# A nanobody against an HxlR family transcriptional regulator

Target, an HxlR family transcriptional regulator from Negativicutes: MYAFNSKQYECPFDCFIDILKGKWRTTILLLLAQKPQRFAQLQRQIGGISAKVLSENLQVLEANTILHREVYPTVPPTVEYSLTEKGTVLIHIMNDINEWSHTYLINE

Starting nanobody, numbered sequentially like the target: QVQLVESGGGLVQAGGSLRLSCAASGFSVSNEDMYWYRQAPGKEREWVAAILLDEDRKEYADSVKGRFTISRDNAKNTVYLQMNSLKPEDTAVYYCYVELDDDYWGQGTQVTVSA

Predicted structure:
Amino acid sequence: MYAFNSKQYECPFDCFIDILKGKWRTTILLLLAQKPQRFAQLQRQIGGISAKVLSENLQVLEANTILHREVYPTVPPTVEYSLTEKGTVLIHIMNDINEWSHTYLINE
Amino acid sequence: QVQLVESGGGLVQAGGSLRLSCAASGFSVSNEDMYWYRQAPGKEREWVAAILLDEDRKEYADSVKGRFTISRDNAKNTVYLQMNSLKPEDTAVYYCYVELDDDYWGQGTQVTVSA
Repeated sequence: MYAFNSKQYECPFDCFIDILKGKWRTTILLLLAQKPQRFAQLQRQIGGISAKVLSENLQVLEANTILHREVYPTVPPTVEYSLTEKGTVLIHIMNDINEWSHTYLINE
Repeated sequence: QVQLVESGGGLVQAGGSLRLSCAASGFSVSNEDMYWYRQAPGKEREWVAAILLDEDRKEYADSVKGRFTISRDNAKNTVYLQMNSLKPEDTAVYYCYVELDDDYWGQGTQVTVSA
């Protein structure tokens, strides 16, 4: 058994699944893989997501250090979200799984 | 048809107050970061205040902190700038601004503060 986020898991892979199984989490990560973005930019690009739901998903991803929220002392001040190194590695893994799925699940 | 229409400017004596309004159409102010800028004669346009969607965060330029307050009324789709303790240095055209797929500016409203 493996402990993660106050839960017990039989396999570390299940921790990965739990982090990504929210409806919008993969979409958020893919958008941030393109560039750092403000909250309003993310909400605009994710049609149908409420500010509350977006905030909740961003908090989960930030709490697991997959993304980073930064307040920049620019003029005007800017609040941006970006992938951490952990998040960037996760995107590479997600892309490989997506290609595998196209080859072995969709095309078969 | 994104539009921003500022109002509430005018002439006021130093120490006075004004409230500016920015009526928005074509988008919802509840879903966007909203900004006030100003431009004094012969100067570059400068940022004054922001209300950010992220946690409803409000930010101000150092020159106006403690005197100006930004707010929004989602029901009226309007952003406000309450300006208290006005100084002659606050004399400028005040602009509302939003970044969507492009930059959108209002026409501006003149604020003149006499000594």

Nothing here is tested at the bench: all structures and effects on binding are computed.

## Trial 1

The nanobody mutations E32->D in CDR1 and E99->K and L100->E in CDR3 together rank far worse than the starting design, which remains the current lead. In that design, E32 forms a salt bridge with target R44, E99 forms one with target R38, and L100 only grazes R44. The variant cannot be placed reliably. A lysine facing arginine is a plausible cause, but the three changes cannot be separated.

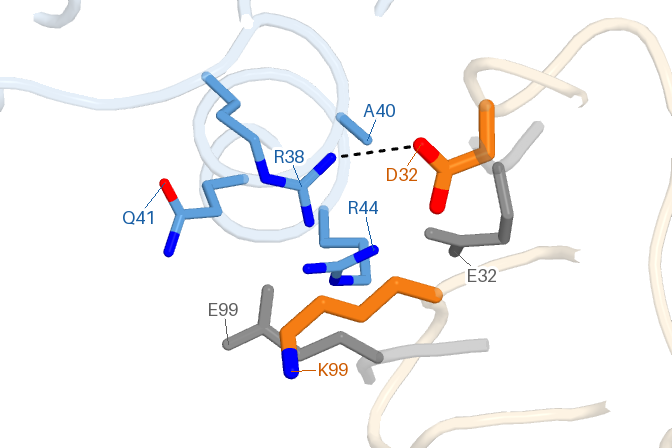
E32->D and E99->K near target R38, A40, Q41 and R44, with old side chains gray, new ones orange and target residues blue. In every panel, a dashed line is a polar contact in that particular model; a bond that most other predictions lack is treated as absent in the text.

## Trial 2

With D54->F in CDR2, the nanobody is predicted to bind worse. D54 lies against target F39, V79 and Y81, pairs with the charge of R69 and hydrogen-bonds to Y81. Phenylalanine might seem suited to the aromatic neighbors, but it can make neither polar interaction, and no dependable pose emerges.

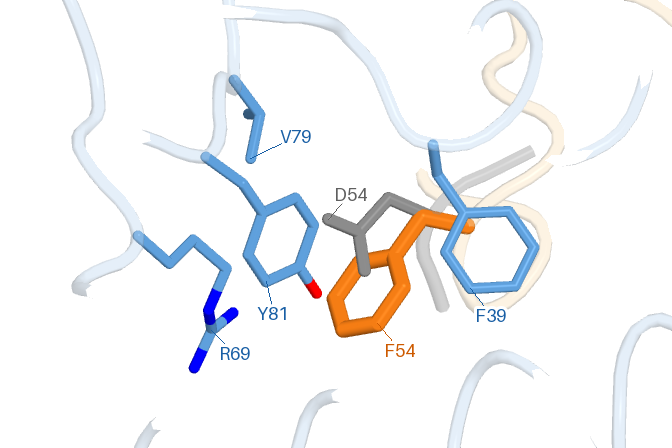
D54->F beside target F39, R69, V79 and Y81.

## Trial 3

L53->V in CDR2 ranks far worse. The leucine rests on target F39 and A40, and with valine the binding arrangement becomes uncertain. Both side chains are hydrophobic, and the contacts do not explain so large a drop in this background.

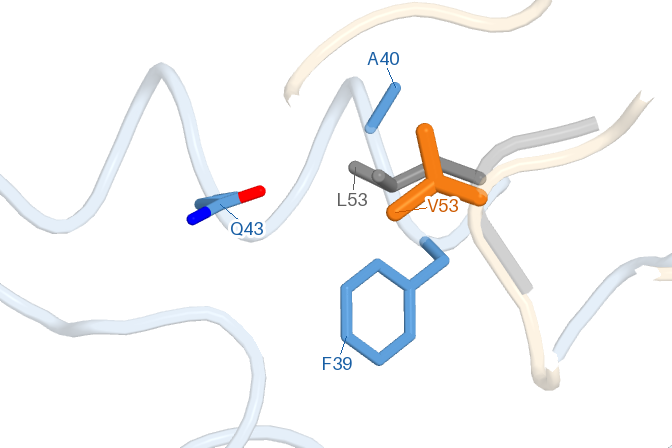
L53->V near target F39, A40 and Q43.

## Trial 4

Combining L52->N and K58->L in CDR2 with E99->K in CDR3 gives a design predicted to bind far worse. L52 only brushes target P77 and V79, and K58 has no consistent partner. The variant lacks a convincing pose. Suspicion again falls on the charge reversal opposite target R38, although the CDR2 changes could also disturb their loop.

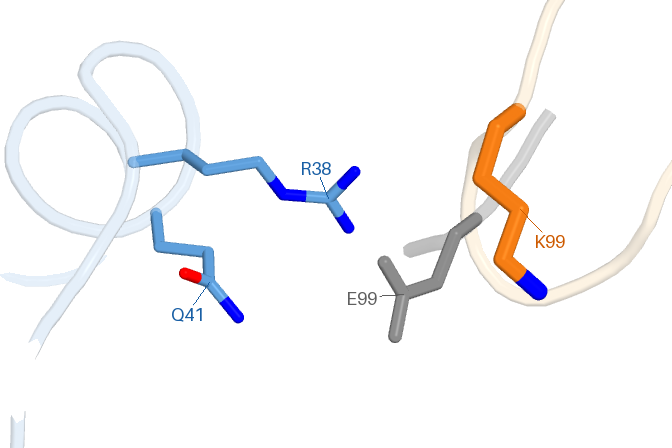
E99->K beside target R38 and Q41.

## Trial 5

L53->I in CDR2 ranks far worse, so the starting design stays ahead. Isoleucine matches leucine in size, yet the packing on target F39 and A40 gives way to an uncertain placement. Like valine, it branches close to the backbone, which may be awkward in the loop's present surroundings.

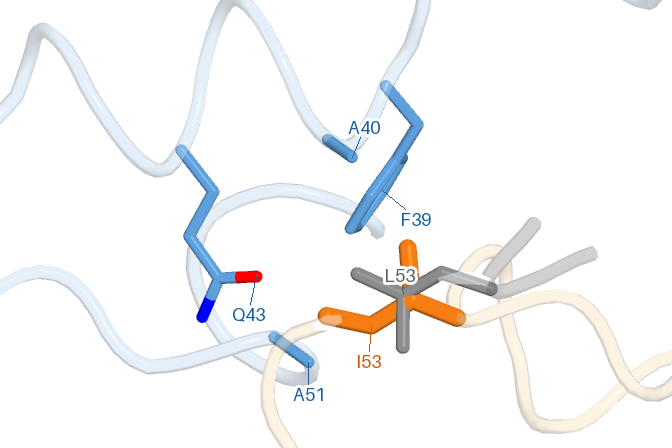
L53->I near target F39, A40, Q43 and A51.

## Trial 6

L100->G in CDR3 ranks better and becomes the current lead. Leucine and glycine both make only glancing contact with target R44, so this position's own contacts do not account for the gain. Glycine may let the loop settle more comfortably: neighboring E99 now hydrogen-bonds to target Q41 as well.

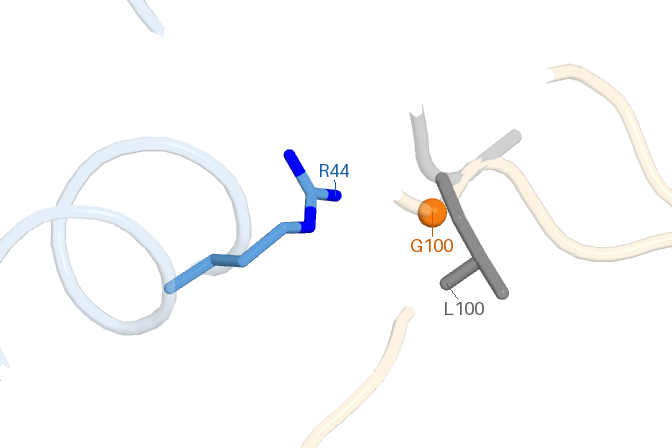
L100->G beside target R44.

## Trial 7

N31->F and Y35->N in CDR1, with E99->I in CDR3, are predicted to make binding far worse. N31 lightly touches target A40 and Q43, Y35 packs against P76, and E99 engages R38, Q41 and, through a backbone hydrogen bond, R44. The variant has no trustworthy pose. Losing the aromatic ring, losing the acid or adding bulk at position 31 could each contribute.

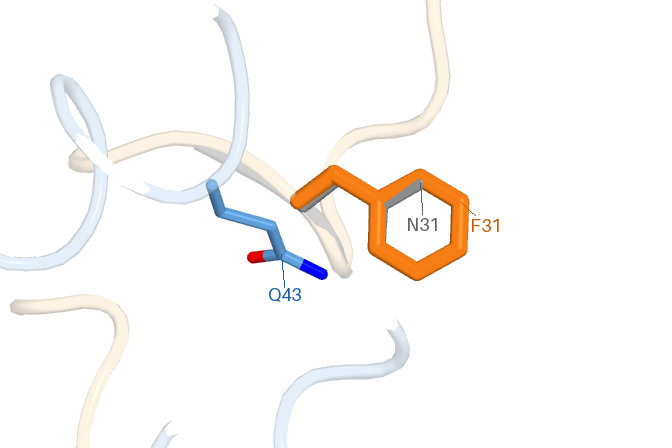
N31->F near target Q43, with the variant laid onto the earlier design's pose.

## Trial 8

On its own, E59->W in CDR2 ranks far worse than the current lead. The glutamate leans on target P77. Tryptophan would ordinarily suit a proline surface, but here the complex cannot be modelled with confidence. The large ring may be hard to accommodate among this lead's other side chains.

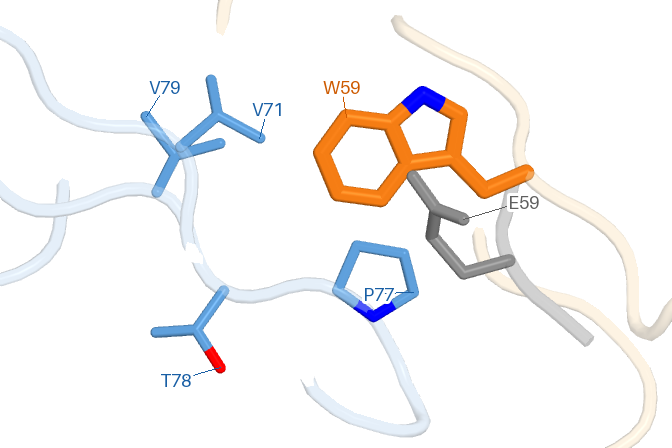
E59->W near target V71, P77, T78 and V79.

## Trial 9

R57->I and E59->W in CDR2, together with E99->D in CDR3, are predicted to bind better, and all three pass into the current lead. R57 packed on target V71 but brought a positive charge close to target R69. Isoleucine removes that charge and only skims R69 and V79. W59 now spreads across target V71, P77, T78 and V79, where glutamate reached just P77.

D99 keeps the salt bridge to target R38 but gives up the hydrogen bonds to Q41 and R44, while nanobody D101 gains a salt bridge to R44. Since tryptophan alone ranked far worse, its company evidently matters. Replacing R57 may free the surface around V71 for the ring, although E99->D could share the credit.

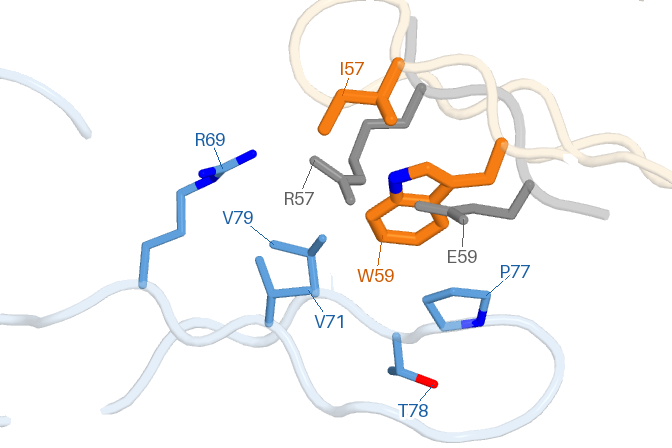
E59->W and R57->I against target R69, V71, P77, T78 and V79.

## Trial 10

Reversing one CDR2 change with W59->E ranks far worse. The broad contact with target V71, P77, T78 and V79 is no longer supported, and no reliable pose replaces it. This isolates the tryptophan's value in the new background, probably as a cover for a largely nonpolar patch.

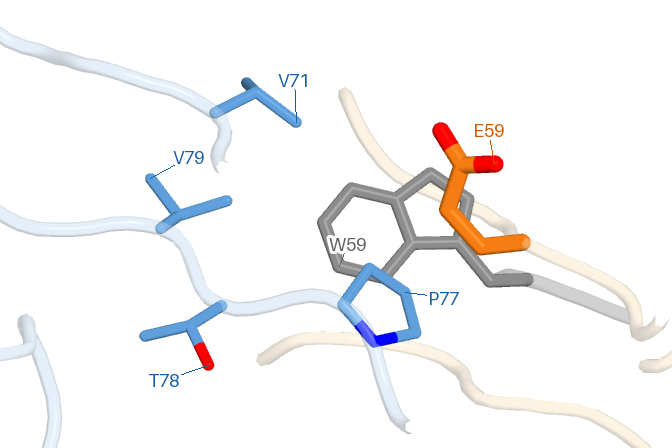
W59->E near target V71, P77, T78 and V79.

## Trial 11

Predicted binding is far worse with D99->S in CDR3. The salt bridge to target R38 dwindles to a faint touch, and over in CDR2, E55 loses its salt bridge to target R69. A small polar group seems to be no substitute for the charge, which may help position the whole nanobody.

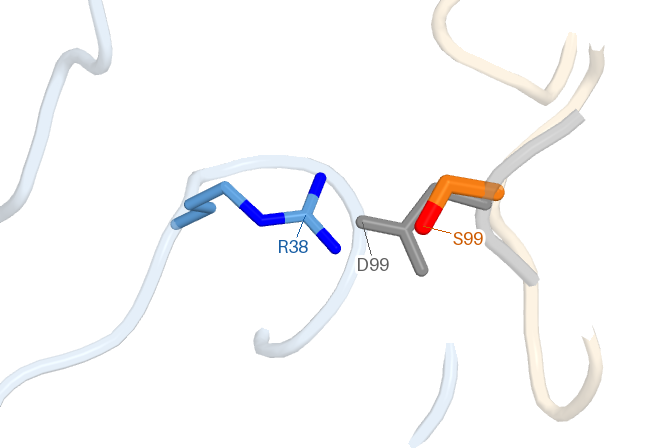
D99->S beside target R38.

## Trial 12

Y35->A in CDR1, joined by D54->F and W59->Y in CDR2, ranks far worse. Alanine removes the ring that lies on target P76, phenylalanine removes the acid that meets R69 and Y81, and tyrosine offers less surface to the patch around P77. The resulting pose is uncertain. D54->F was unfavorable alone earlier, but the blame here cannot be divided.

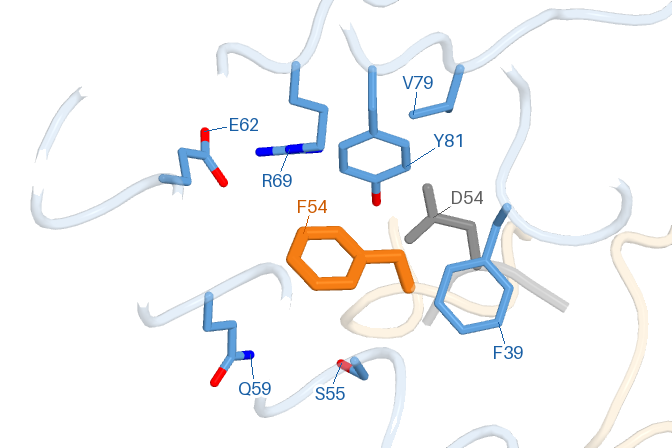
D54->F amid target F39, S55, Q59, E62, R69, V79 and Y81.

## Trial 13

The CDR2 mutation D54->Y is predicted to bind far worse. Tyrosine can hydrogen-bond, but it is much bulkier than aspartate and offers target R69 no negative charge. The variant finds no secure placement. Both aromatic replacements suggest that the site beside target F39 and Y81 prefers a compact acid.

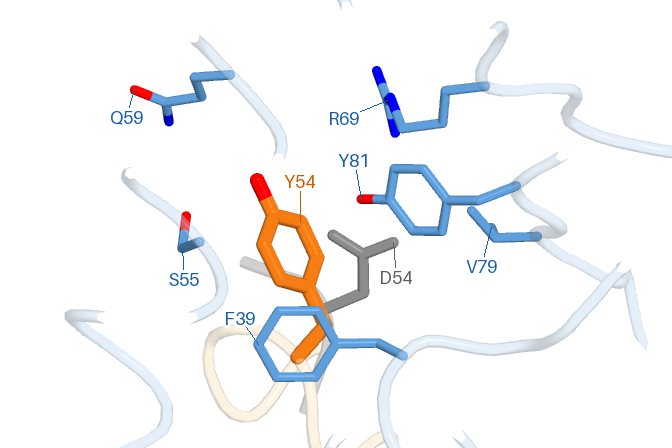
D54->Y amid target F39, S55, Q59, R69, V79 and Y81.

## Trial 14

A variant carrying N31->Y in CDR1, E55->P in CDR2 and G100->N in CDR3 ranks far worse, leaving the current lead unchanged. Y31 packs on target Q43, which asparagine only grazed, and position 100 stays marginal to target R44. However, P55 cannot keep the salt bridge to target R69, and W59 loses contact with target T78. The missing charge and a stiffened CDR2 may outweigh the new packing, though no change is isolated.

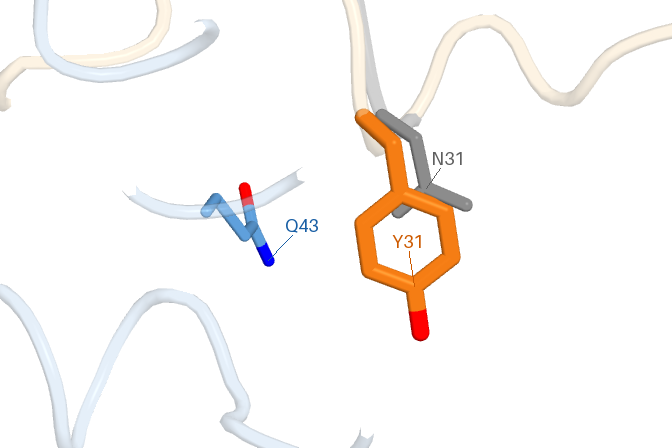
N31->Y beside target Q43.

## Trial 15

D99->V in CDR3 ranks far worse. Valine is close to aspartate in size but cannot form the salt bridge with target R38, and the pose becomes unreliable. Together with the serine result, this points to charge as the important property.

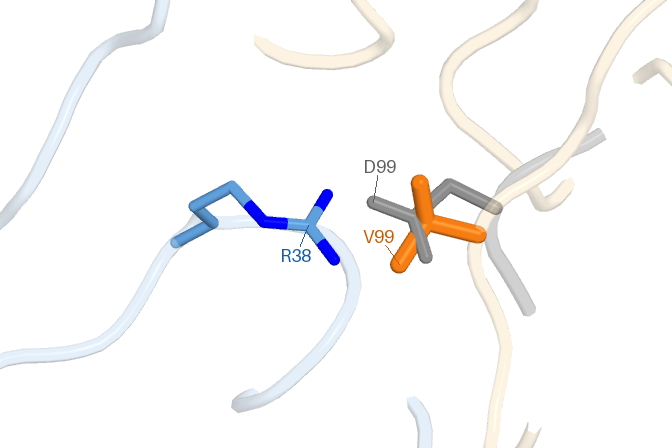
D99->V beside target R38.

## Trial 16

L53->V in CDR2 is predicted to bind better and becomes the current lead. Valine packs on target F39 and A40, just as leucine does, so the contacts do not explain the gain. The same mutation ranked far worse in trial 3. The intervening changes at nanobody positions 57, 59, 99 and 100 may have shifted the fit enough to suit a shorter side chain.

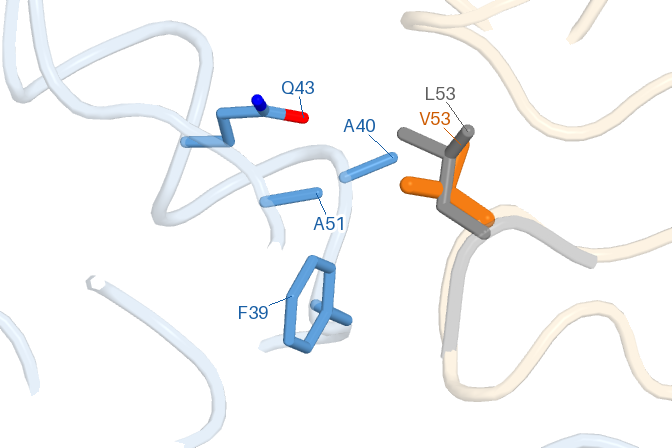
L53->V near target F39, A40, Q43 and A51.

## What the target wants from a binder

The best design carries L53->V, R57->I, E59->W, E99->D and L100->G. It ranks far better than the start, and its predicted interface is moderately confident.

Final sequence: QVQLVESGGGLVQAGGSLRLSCAASGFSVSNEDMYWYRQAPGKEREWVAAILVDEDIKWYADSVKGRFTISRDNAKNTVYLQMNSLKPEDTAVYYCYVDGDDDYWGQGTQVTVSA

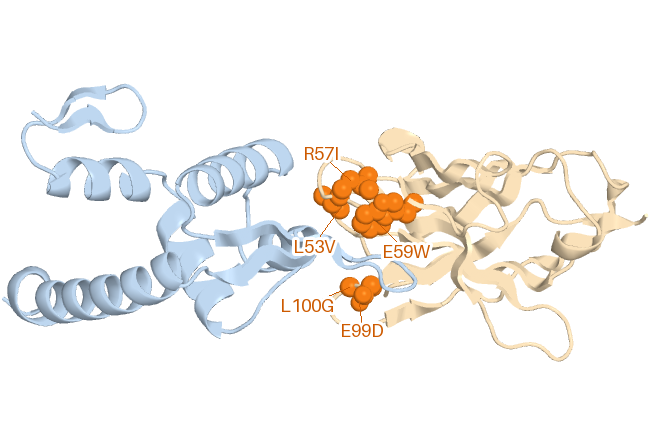
The whole final complex, with the target pale blue, the nanobody pale orange and side chains that differ from the start as orange spheres.

The predictions favor acids facing the target's arginines. Nanobody D33 and D99 meet R38, E32 and D101 meet R44, and D54 and E55 meet R69. The evidence is clearest at positions 54 and 99, where single uncharged replacements rank worse.

They also favor aromatic cover for the target's proline-rich loop and adjoining strands. Nanobody Y35 lies on P76, framework W47 on V75, P76 and P77, and W59 on V71, P77, T78 and V79. W47 is never varied, and Y35 only in combinations. Target F39 and A40 take a hydrophobic side chain at nanobody position 53, valine in the final setting, and glycine is preferred to leucine at position 100.

The models argue against aromatic bulk at position 54, loss of the acid at 99 and, less directly, positive charges near the target's arginines. Nonpolar fit depends on context: W59 and V53 are each favored only alongside other changes.